Biochemist: What is the target, and where does the binder sit?

Structural biologist: It is a lysozyme from a Nitrospinota bacterium, possibly a single domain of the protein. The binder, a nanobody, is modelled across a site made of helices, loops and short strands.

Biochemist: The target sequence is MVKVLVLPDEKFPNGITKEEALRFLAQDIKIAETAIQRKVKVGLVQHQFDALTSLVFNIGGGAFGDSTLLRLLNRGEYNKAANEFLAWDKVQVKKGVWITSDVLVKRRRIERDLFLNGNYE

The starting nanobody is EVQLVESGGGLVQAGGSLRLSCAASGFTISGIRMTWYRQAPGKEREWVAAINAGGGTLYADSVKGRFTISRDNSKNTVYLQMNSLKPEDTAVYYCNVRIWDSDGRAGVYWGQGTQVTVSS

Predicted structure:
């Protein structure tokens, strides 16, 4: 089973057990892994696959499928694709207004480092 | 444009049941995590239940065994079946979704809410 880097950082309401959270998340992780297997046309080593799984679990297979990251990756431009992890960092605070989320910035940097360097923390 | 419209709220006696609906438009709910929240007067909005892309569900302790979240993709609608209602369940109930675009931006959307009032 691919370890999703940010699973320990997922927040759930008080009273949700770790087992319940993991069961809930495991189903979405499988969907993300399947999307990567289907859409990525180039070779991936394990830490690259794990980094993509963490991203795709968070943003979804649809957004990933339309991403610049995927296009660069499928051209074999691994380092440029790695930098595209950093693009996924904005949340809407009101209609038409987006801000950079510090939580997402930190997550994307960890995912990029994992993709490039195999650094699991 | 993305919209969420809740309905099905009302006044009900303790021990009764209600079924809330969240009709979505501007996107397809299939494969997207959908969440119910509630907010009682004078309190912060609290998470109630979620249904993930794979159909798995998760509930706050205060509603486990009494509430059931489900979806009907053909109607683009999420439901919250609320049984064994207690006065403490009195709140405005909201559905919520986060949707990512390909530009790395997450839109967060809420419905207008539907009032549930449980009398003793």
């Amino acid at each position: 089973m691919v370890k999703v880097l940010v699973l320990p950082d997922e927040k759930f309401p008080n009273g949700i057990t770790k087992e319940e959270a993991l069961r809930f998340l495991a189903q979405d992780i499988k969907i993300a892994e399947t999307a990567i297997q289907r859409k990525v046309k180039v070779g991936l080593v394990q830490h690259q696959f794990d980094a993509l799984t963490s991203l795709v679990f968070n943003i979804g297979g649809g957004a990933f499928g339309d991403s610049t990251l995927l296009r660069l990756l499928n051209r074999g431009e691994y380092n440029k694709a790695a930098n595209e992890f950093l693009a996924w960092d904005k949340v809407q605070v009101k209609k038409g207004v987006w801000i950079t989320s510090d939580v997402l910035v930190k997550r994307r940097r960890i995912e990029r480092d994992l993709f490039l360097n195999g650094n699991y923390e | 444009e993305v919209q969420l419209v809740e309905s099905g709220g009302g006044l009900v006696q303790a021990g009764g049941s209600l079924r809330l609906s969240c009709a979505a438009s501007g996107f397809t709910i299939s494969g997207i995590r959908m969440t119910w929240y509630r907010q009682a007067p004078g309190k912060e909005r609290e998470w109630v239940a979620a249904i993930n892309a794979g159909g798995g569900t998760l509930y706050a302790d205060s509603v486990k065994g009494r509430f059931t979240i489900s979806r009907d993709n053909s109607k683009n609608t999420v439901y919250l079946q609320m049984n064994s209602l207690k006065p403490e369940d009195t709140a405005v109930y909201y559905c919520n979704v986060r949707i990512w675009d390909s530009d790395g931006r997450a839109g967060v959307y809420w419905g207008q809410g539907t009032q549930v009032t449980v009398s003793s």

How should I read the results?

Structural biologist: Every structure and outcome here is computed, and no affinity is measured. Numbering runs sequentially along each chain, without an antibody scheme. Each design is compared with its parent sequence, the best so far.

Biochemist: Say we put Asp103Pro and Arg105Phe into the binder's CDR3. Gain, loss or no real change?

Structural biologist: A predicted loss. Pro103 meets target Trp88, where aspartate only grazed target Ala87, and Phe105 keeps arginine's contacts with target Lys90 and Trp98. However, binder Gly104 loses its backbone hydrogen bond to target Asp89, perhaps because proline restricts the loop. The parent stays.

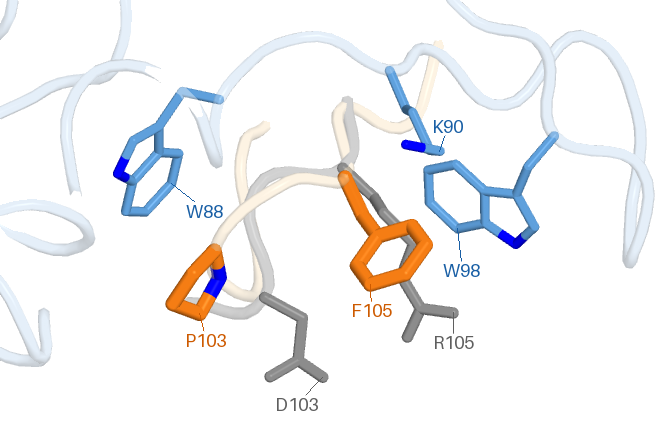
Asp103Pro and Arg105Phe beside target Trp88, Lys90 and Trp98, with old side chains gray, new ones orange and target residues blue. Throughout, dashed lines are the polar contacts of just the one model drawn; the text counts only contacts that most of the models share.

Biochemist: Can I order Leu58Ser with Ser102Asn without worrying about losing binding?

Structural biologist: No, predicted binding drops sharply, and no reliable pose emerges. In the parent, CDR2's Leu58 rests against target Phe12, Ile16 and Phe24, while CDR3's Ser102 only brushes target Asp66 and Trp88. A small, polar serine probably serves that hydrophobic patch poorly, though either substitution could contribute.

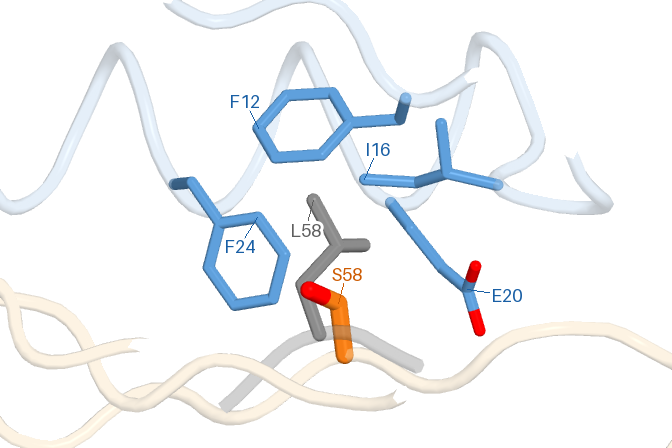
Leu58Ser beside target Phe12, Ile16, Glu20 and Phe24.

Biochemist: Should Leu58Trp with Trp100Glu enhance or reduce affinity?

Structural biologist: Expect a large reduction, again without a dependable pose. The parent's Trp100, in CDR3, lies against target Asn58, Ile59, Trp88 and Leu104 and hydrogen-bonds to that asparagine's backbone. Glutamate puts charge in place of a broad ring, while tryptophan may be too bulky for binder position 58.

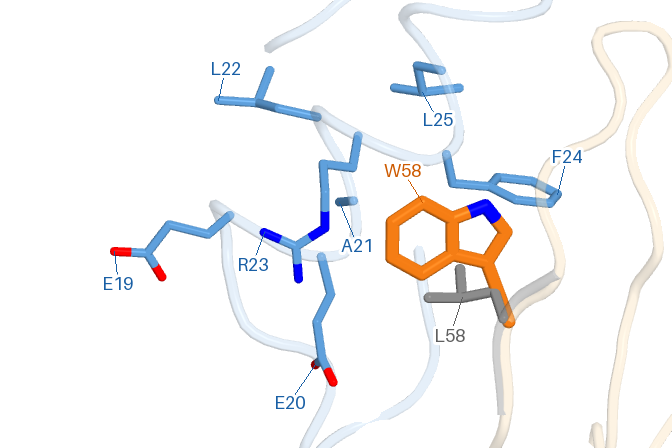
Leu58Trp laid onto the parent's pose, beside target Glu19 through Leu25.

Biochemist: Were the binder to carry Trp100Tyr and Gly104Ile, how would it fare?

Structural biologist: Likely far worse, and its placement is uncertain. Tyrosine is aromatic but may not reproduce tryptophan's reach or hydrogen bond. The parent's Gly104 pairs its backbone with target Asp89 and Lys90, a geometry that branched isoleucine could disturb.

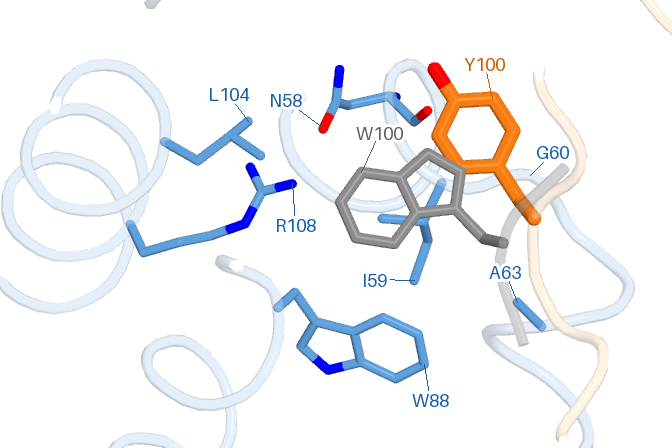
Trp100Tyr laid onto the parent's pose, near target Asn58, Ile59, Trp88 and Leu104.

Biochemist: Give a verdict on Leu58Phe with Ser102Thr: tighter, looser or the same?

Structural biologist: Much looser, by prediction, with no trustworthy pose to inspect. Phenylalanine keeps binder position 58 hydrophobic, so the patch around target Phe24 may need a particular shape too. Threonine's extra methyl in CDR3 could also matter.

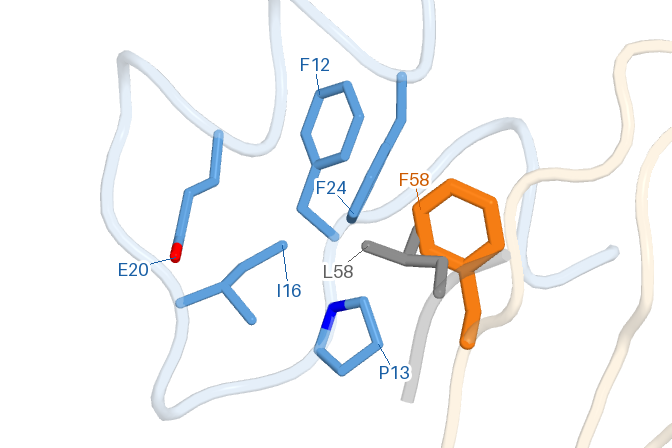
Leu58Phe beside target Phe12, Pro13, Ile16, Glu20 and Phe24.

Biochemist: True or false: Asp101Ser with Ala106Met, both in CDR3, changes binding very little.

Structural biologist: False; predicted binding improves, and this becomes the parent sequence. Ser101, like the aspartate, is marginal to the interface. Met106 retains alanine's contact with target Val91 and its backbone pairing with target Lys90 and Gln92. New hydrogen bonds join binder Asn52 to target Asp28, and binder Val108's backbone to target Gln92. The gain may therefore be indirect, and neither substitution can take sole credit.

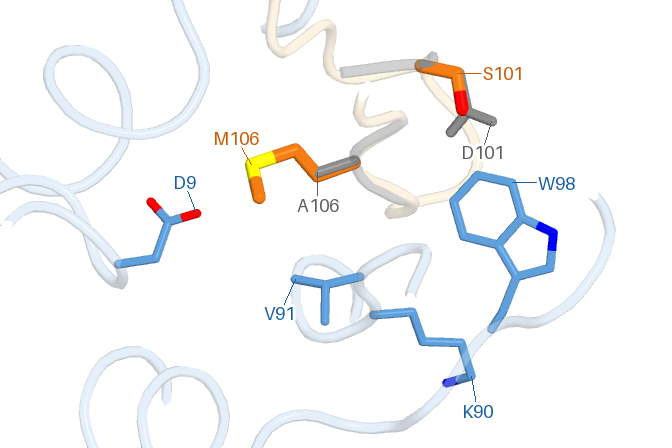
Ala106Met and Asp101Ser, with target Asp9, Lys90, Val91 and Trp98.

Biochemist: Suppose we introduce Leu58Met and Gly104Leu. Does binding rise, fall or hold?

Structural biologist: It is predicted to fall steeply. Met58 still touches target Ile16 and Phe24, exchanging target Glu20 for Phe12. Leu104 leans on target Ala87 and Trp88 but gives up glycine's backbone pairing, which looks the likelier cost. Binder Asn52 also loses its bond to target Asp28, and binder Ser102 leaves target Asp66.

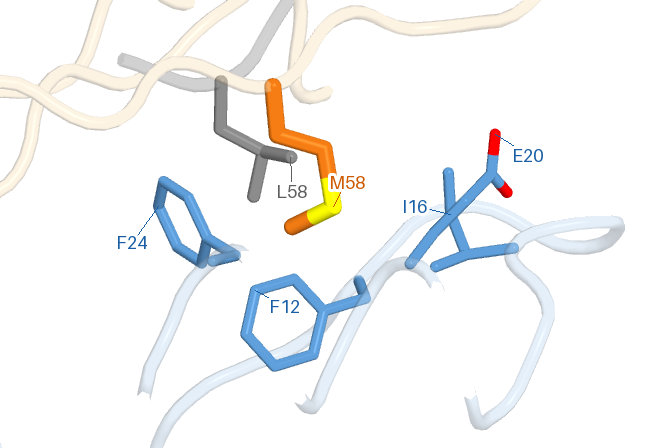
Leu58Met beside target Phe12, Ile16, Glu20 and Phe24.

Biochemist: Could I order Gly56Leu with Gly107Ala and expect to keep binding?

Structural biologist: Yes, predicted binding improves, and both carry forward. Each glycine only skimmed the target. In CDR2, Leu56 now lies along target Arg23, Phe24 and Gln27, with a backbone hydrogen bond to the last. In CDR3, Ala107 settles against target Gln92. The added nonpolar contact plausibly outweighs the loss of binder Val108's bond to that glutamine.

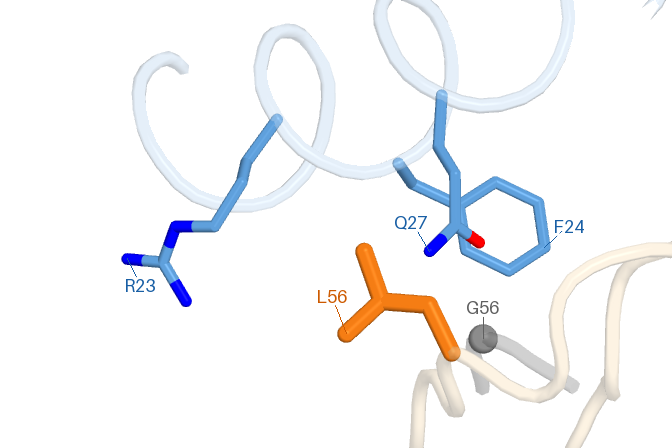
Gly56Leu beside target Arg23, Phe24 and Gln27.

Biochemist: Is Asn52Phe with Leu56Phe expected to enhance or reduce affinity?

Structural biologist: To reduce it greatly in the prediction, and the pose shifts. CDR2's Asn52 had hydrogen-bonded to target Gln27, Asp28 and the Phe24 backbone; phenylalanine cannot, and touches target Leu25 instead. Phe56 moves toward target Ile16 and Leu25, while binder Arg33, Trp47 and Ala53 lose contacts. Two rings seem a poor exchange for that polar network.

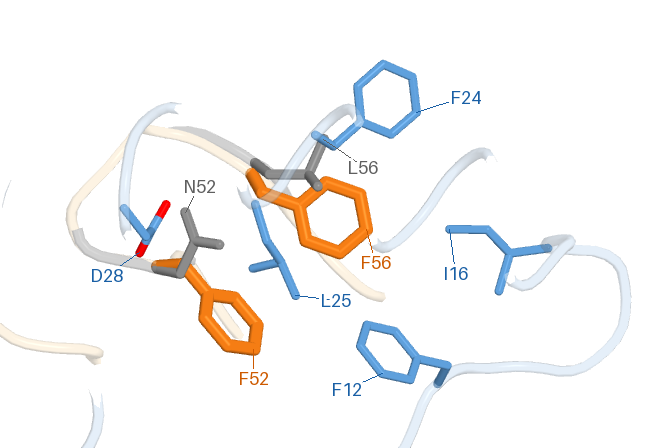
Asn52Phe and Leu56Phe near target Phe12, Ile16, Phe24, Leu25 and Asp28, with the parent laid onto the new pose.

Biochemist: How would a binder carrying Arg33Lys and Thr57Ile compare?

Structural biologist: Likely on par, so the parent stays. In CDR1, Lys33 keeps arginine's contact with target Phe24 but loses the salt bridges to target Glu10 and Asp28. CDR2's position 57 scarcely reaches target Phe24 either way. The contacts don't explain why losing those bridges costs so little.

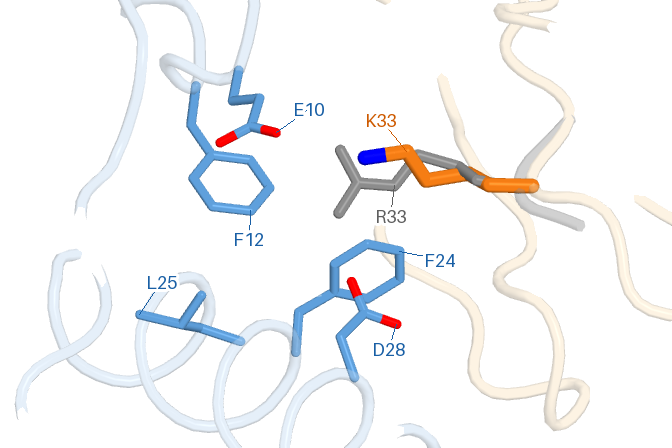
Arg33Lys beside target Glu10, Phe12, Phe24, Leu25 and Asp28.

Biochemist: Your verdict on Leu56Val with Gly104Asp: tighter, looser or unchanged?

Structural biologist: Predicted to be far looser. The shorter Val56 keeps target Phe24 and Gln27 but loses target Arg23 and the backbone bond. Asp104 touches target Ala87 and, like leucine there, forfeits the backbone pairing, suggesting that this loop needs glycine's flexibility. Binder Asn52's bond to target Gln27 and binder Ser102's contact with target Asp66 also go.

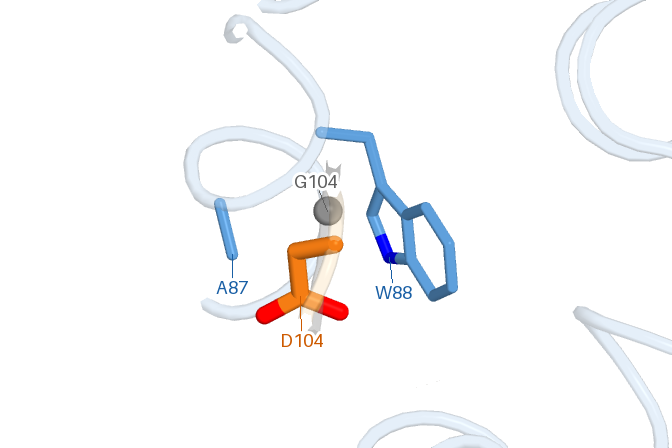
Gly104Asp beside target Ala87 and Trp88.

Biochemist: True or false: Ile32Lys with Thr57Ser leaves binding much as it is.

Structural biologist: False; it is predicted to improve, giving a new parent sequence. The contacts offer no reason. CDR1's position 32 makes no lasting target contact before or after, and Ser57 grazes target Phe24 as threonine did. Binder Ala53 even loses touch with target Ile31, and binder Leu56 loses its backbone bond to target Gln27.

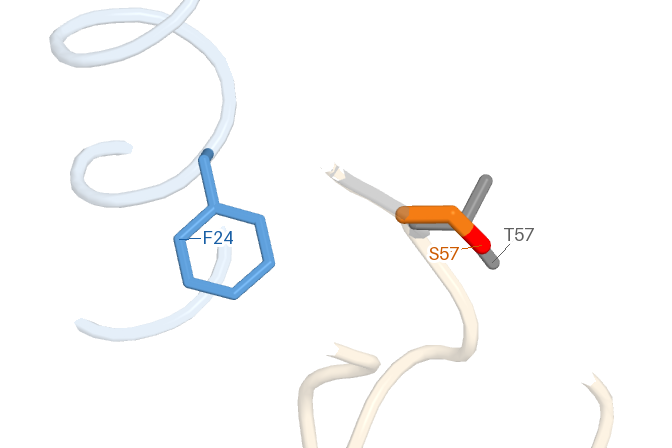
Thr57Ser beside target Phe24.

Biochemist: Say we engineer in Leu58Phe and Arg105Leu. Gain, loss or neither?

Structural biologist: A large predicted loss. Phe58 keeps target Ile16, Glu20 and Phe24 but misses Phe12, while Leu105 retains target Lys90 and Trp98. Binder Met106 gains contact with target Val91, but binder Arg33, Asn52 and Gly104 lose polar links to target Glu10, the Phe24 backbone and Asp89, respectively. The fit appears disturbed across the site.

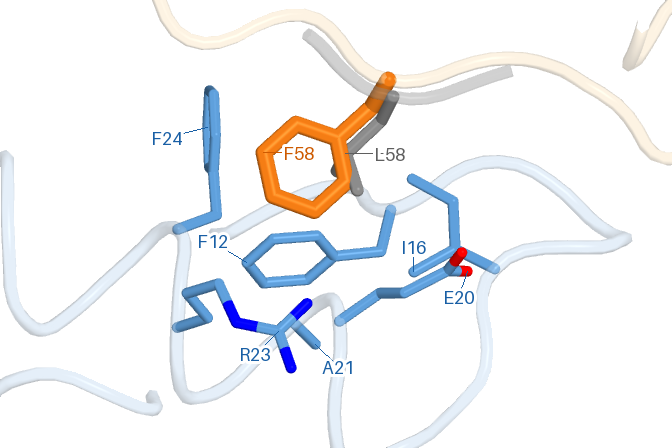
Leu58Phe beside target Phe12, Ile16, Glu20, Arg23 and Phe24.

Biochemist: Is it safe to order Ser57Thr with Arg105Tyr?

Structural biologist: No, predicted binding drops sharply, although the contacts show no clear cause. The restored Thr57 still just brushes target Phe24, and Tyr105 meets target Lys90 and Trp98 as arginine does. Arginine's charge may suit the tryptophan ring, but the reversal at binder position 57 could count too.

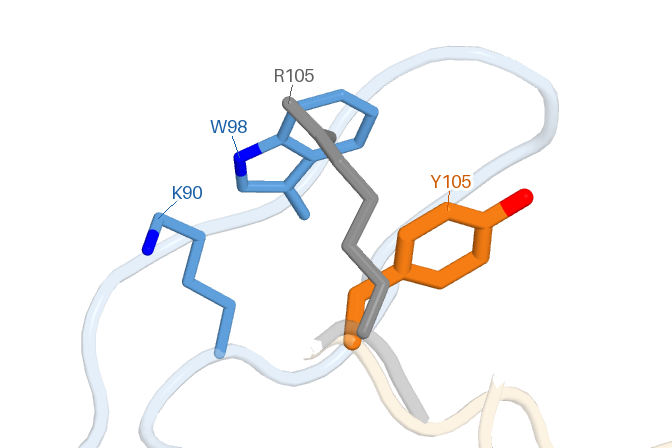
Arg105Tyr beside target Lys90 and Trp98.

Biochemist: Would you expect Arg33Lys with Arg105Ser to enhance or reduce affinity?

Structural biologist: The prediction is a reduction. Lys33 keeps target Phe24 and the Glu10 salt bridge but loses the bridge to Asp28. Ser105 touches target Lys90 without reaching Trp98, and binder Asn52 loses its bond to the target Phe24 backbone. Since an earlier design tolerated Arg33Lys, Arg105Ser is the stronger suspect.

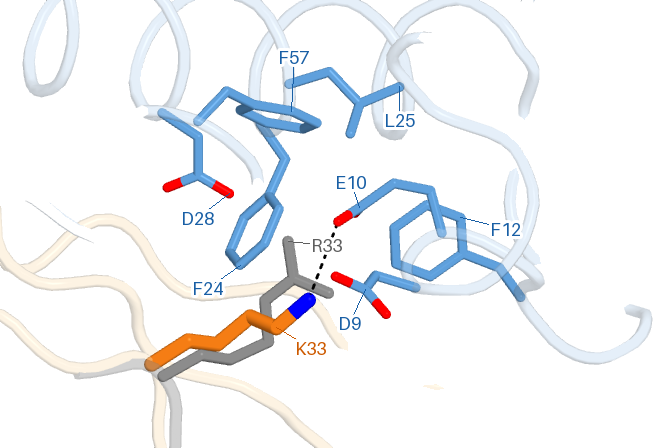
Arg33Lys near target Glu10, Phe12, Phe24 and Asp28.

Biochemist: Which design comes out best overall?

Structural biologist: The one carrying Ile32Lys, Gly56Leu, Thr57Ser, Asp101Ser, Ala106Met and Gly107Ala. It is predicted to bind far better than the start, with a confidently modelled interface.

Its sequence is EVQLVESGGGLVQAGGSLRLSCAASGFTISGKRMTWYRQAPGKEREWVAAINAGGLSLYADSVKGRFTISRDNSKNTVYLQMNSLKPEDTAVYYCNVRIWSSDGRMAVYWGQGTQVTVSS

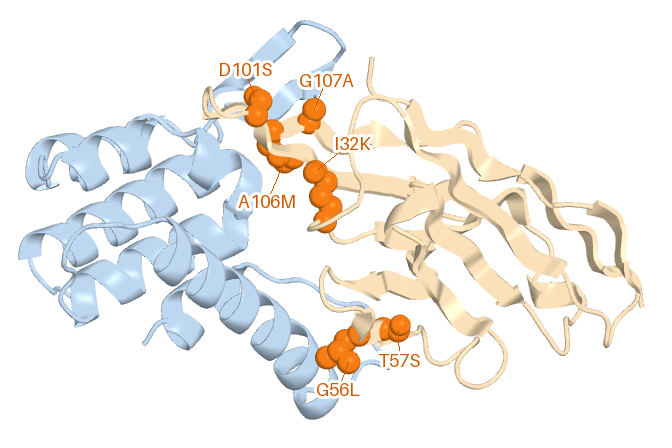
The final complex, with the target pale blue, the binder pale orange and substituted side chains as orange spheres.

Biochemist: So what does this target want from a binder?

Structural biologist: The predictions favor two gripping regions. Around target Phe24, binder Leu56 and Leu58 supply medium-sized aliphatic side chains, Asn52 supplies hydrogen bonds, and Arg33 offers positive charge to target Glu10 and Asp28, though lysine there can be tolerated. From the binder's framework, Trp47 covers target Pro13 and Ile16, and Lys64 pairs with target Glu20.

In CDR3, they favor Trp100's large ring against target Ile59, Trp88 and Leu104, Arg105's long side chain by target Trp98, and a small Ala107 against target Gln92. The backbones of binder Gly104 and Met106 pair with target Asp89, Lys90 and Gln92.

Substitutions always come in pairs here, so individual effects remain inferences. Still, the predictions argue against adding rings at binder positions 52, 56 and 58, giving position 104 a side chain, or replacing Leu58, Trp100 or Arg105.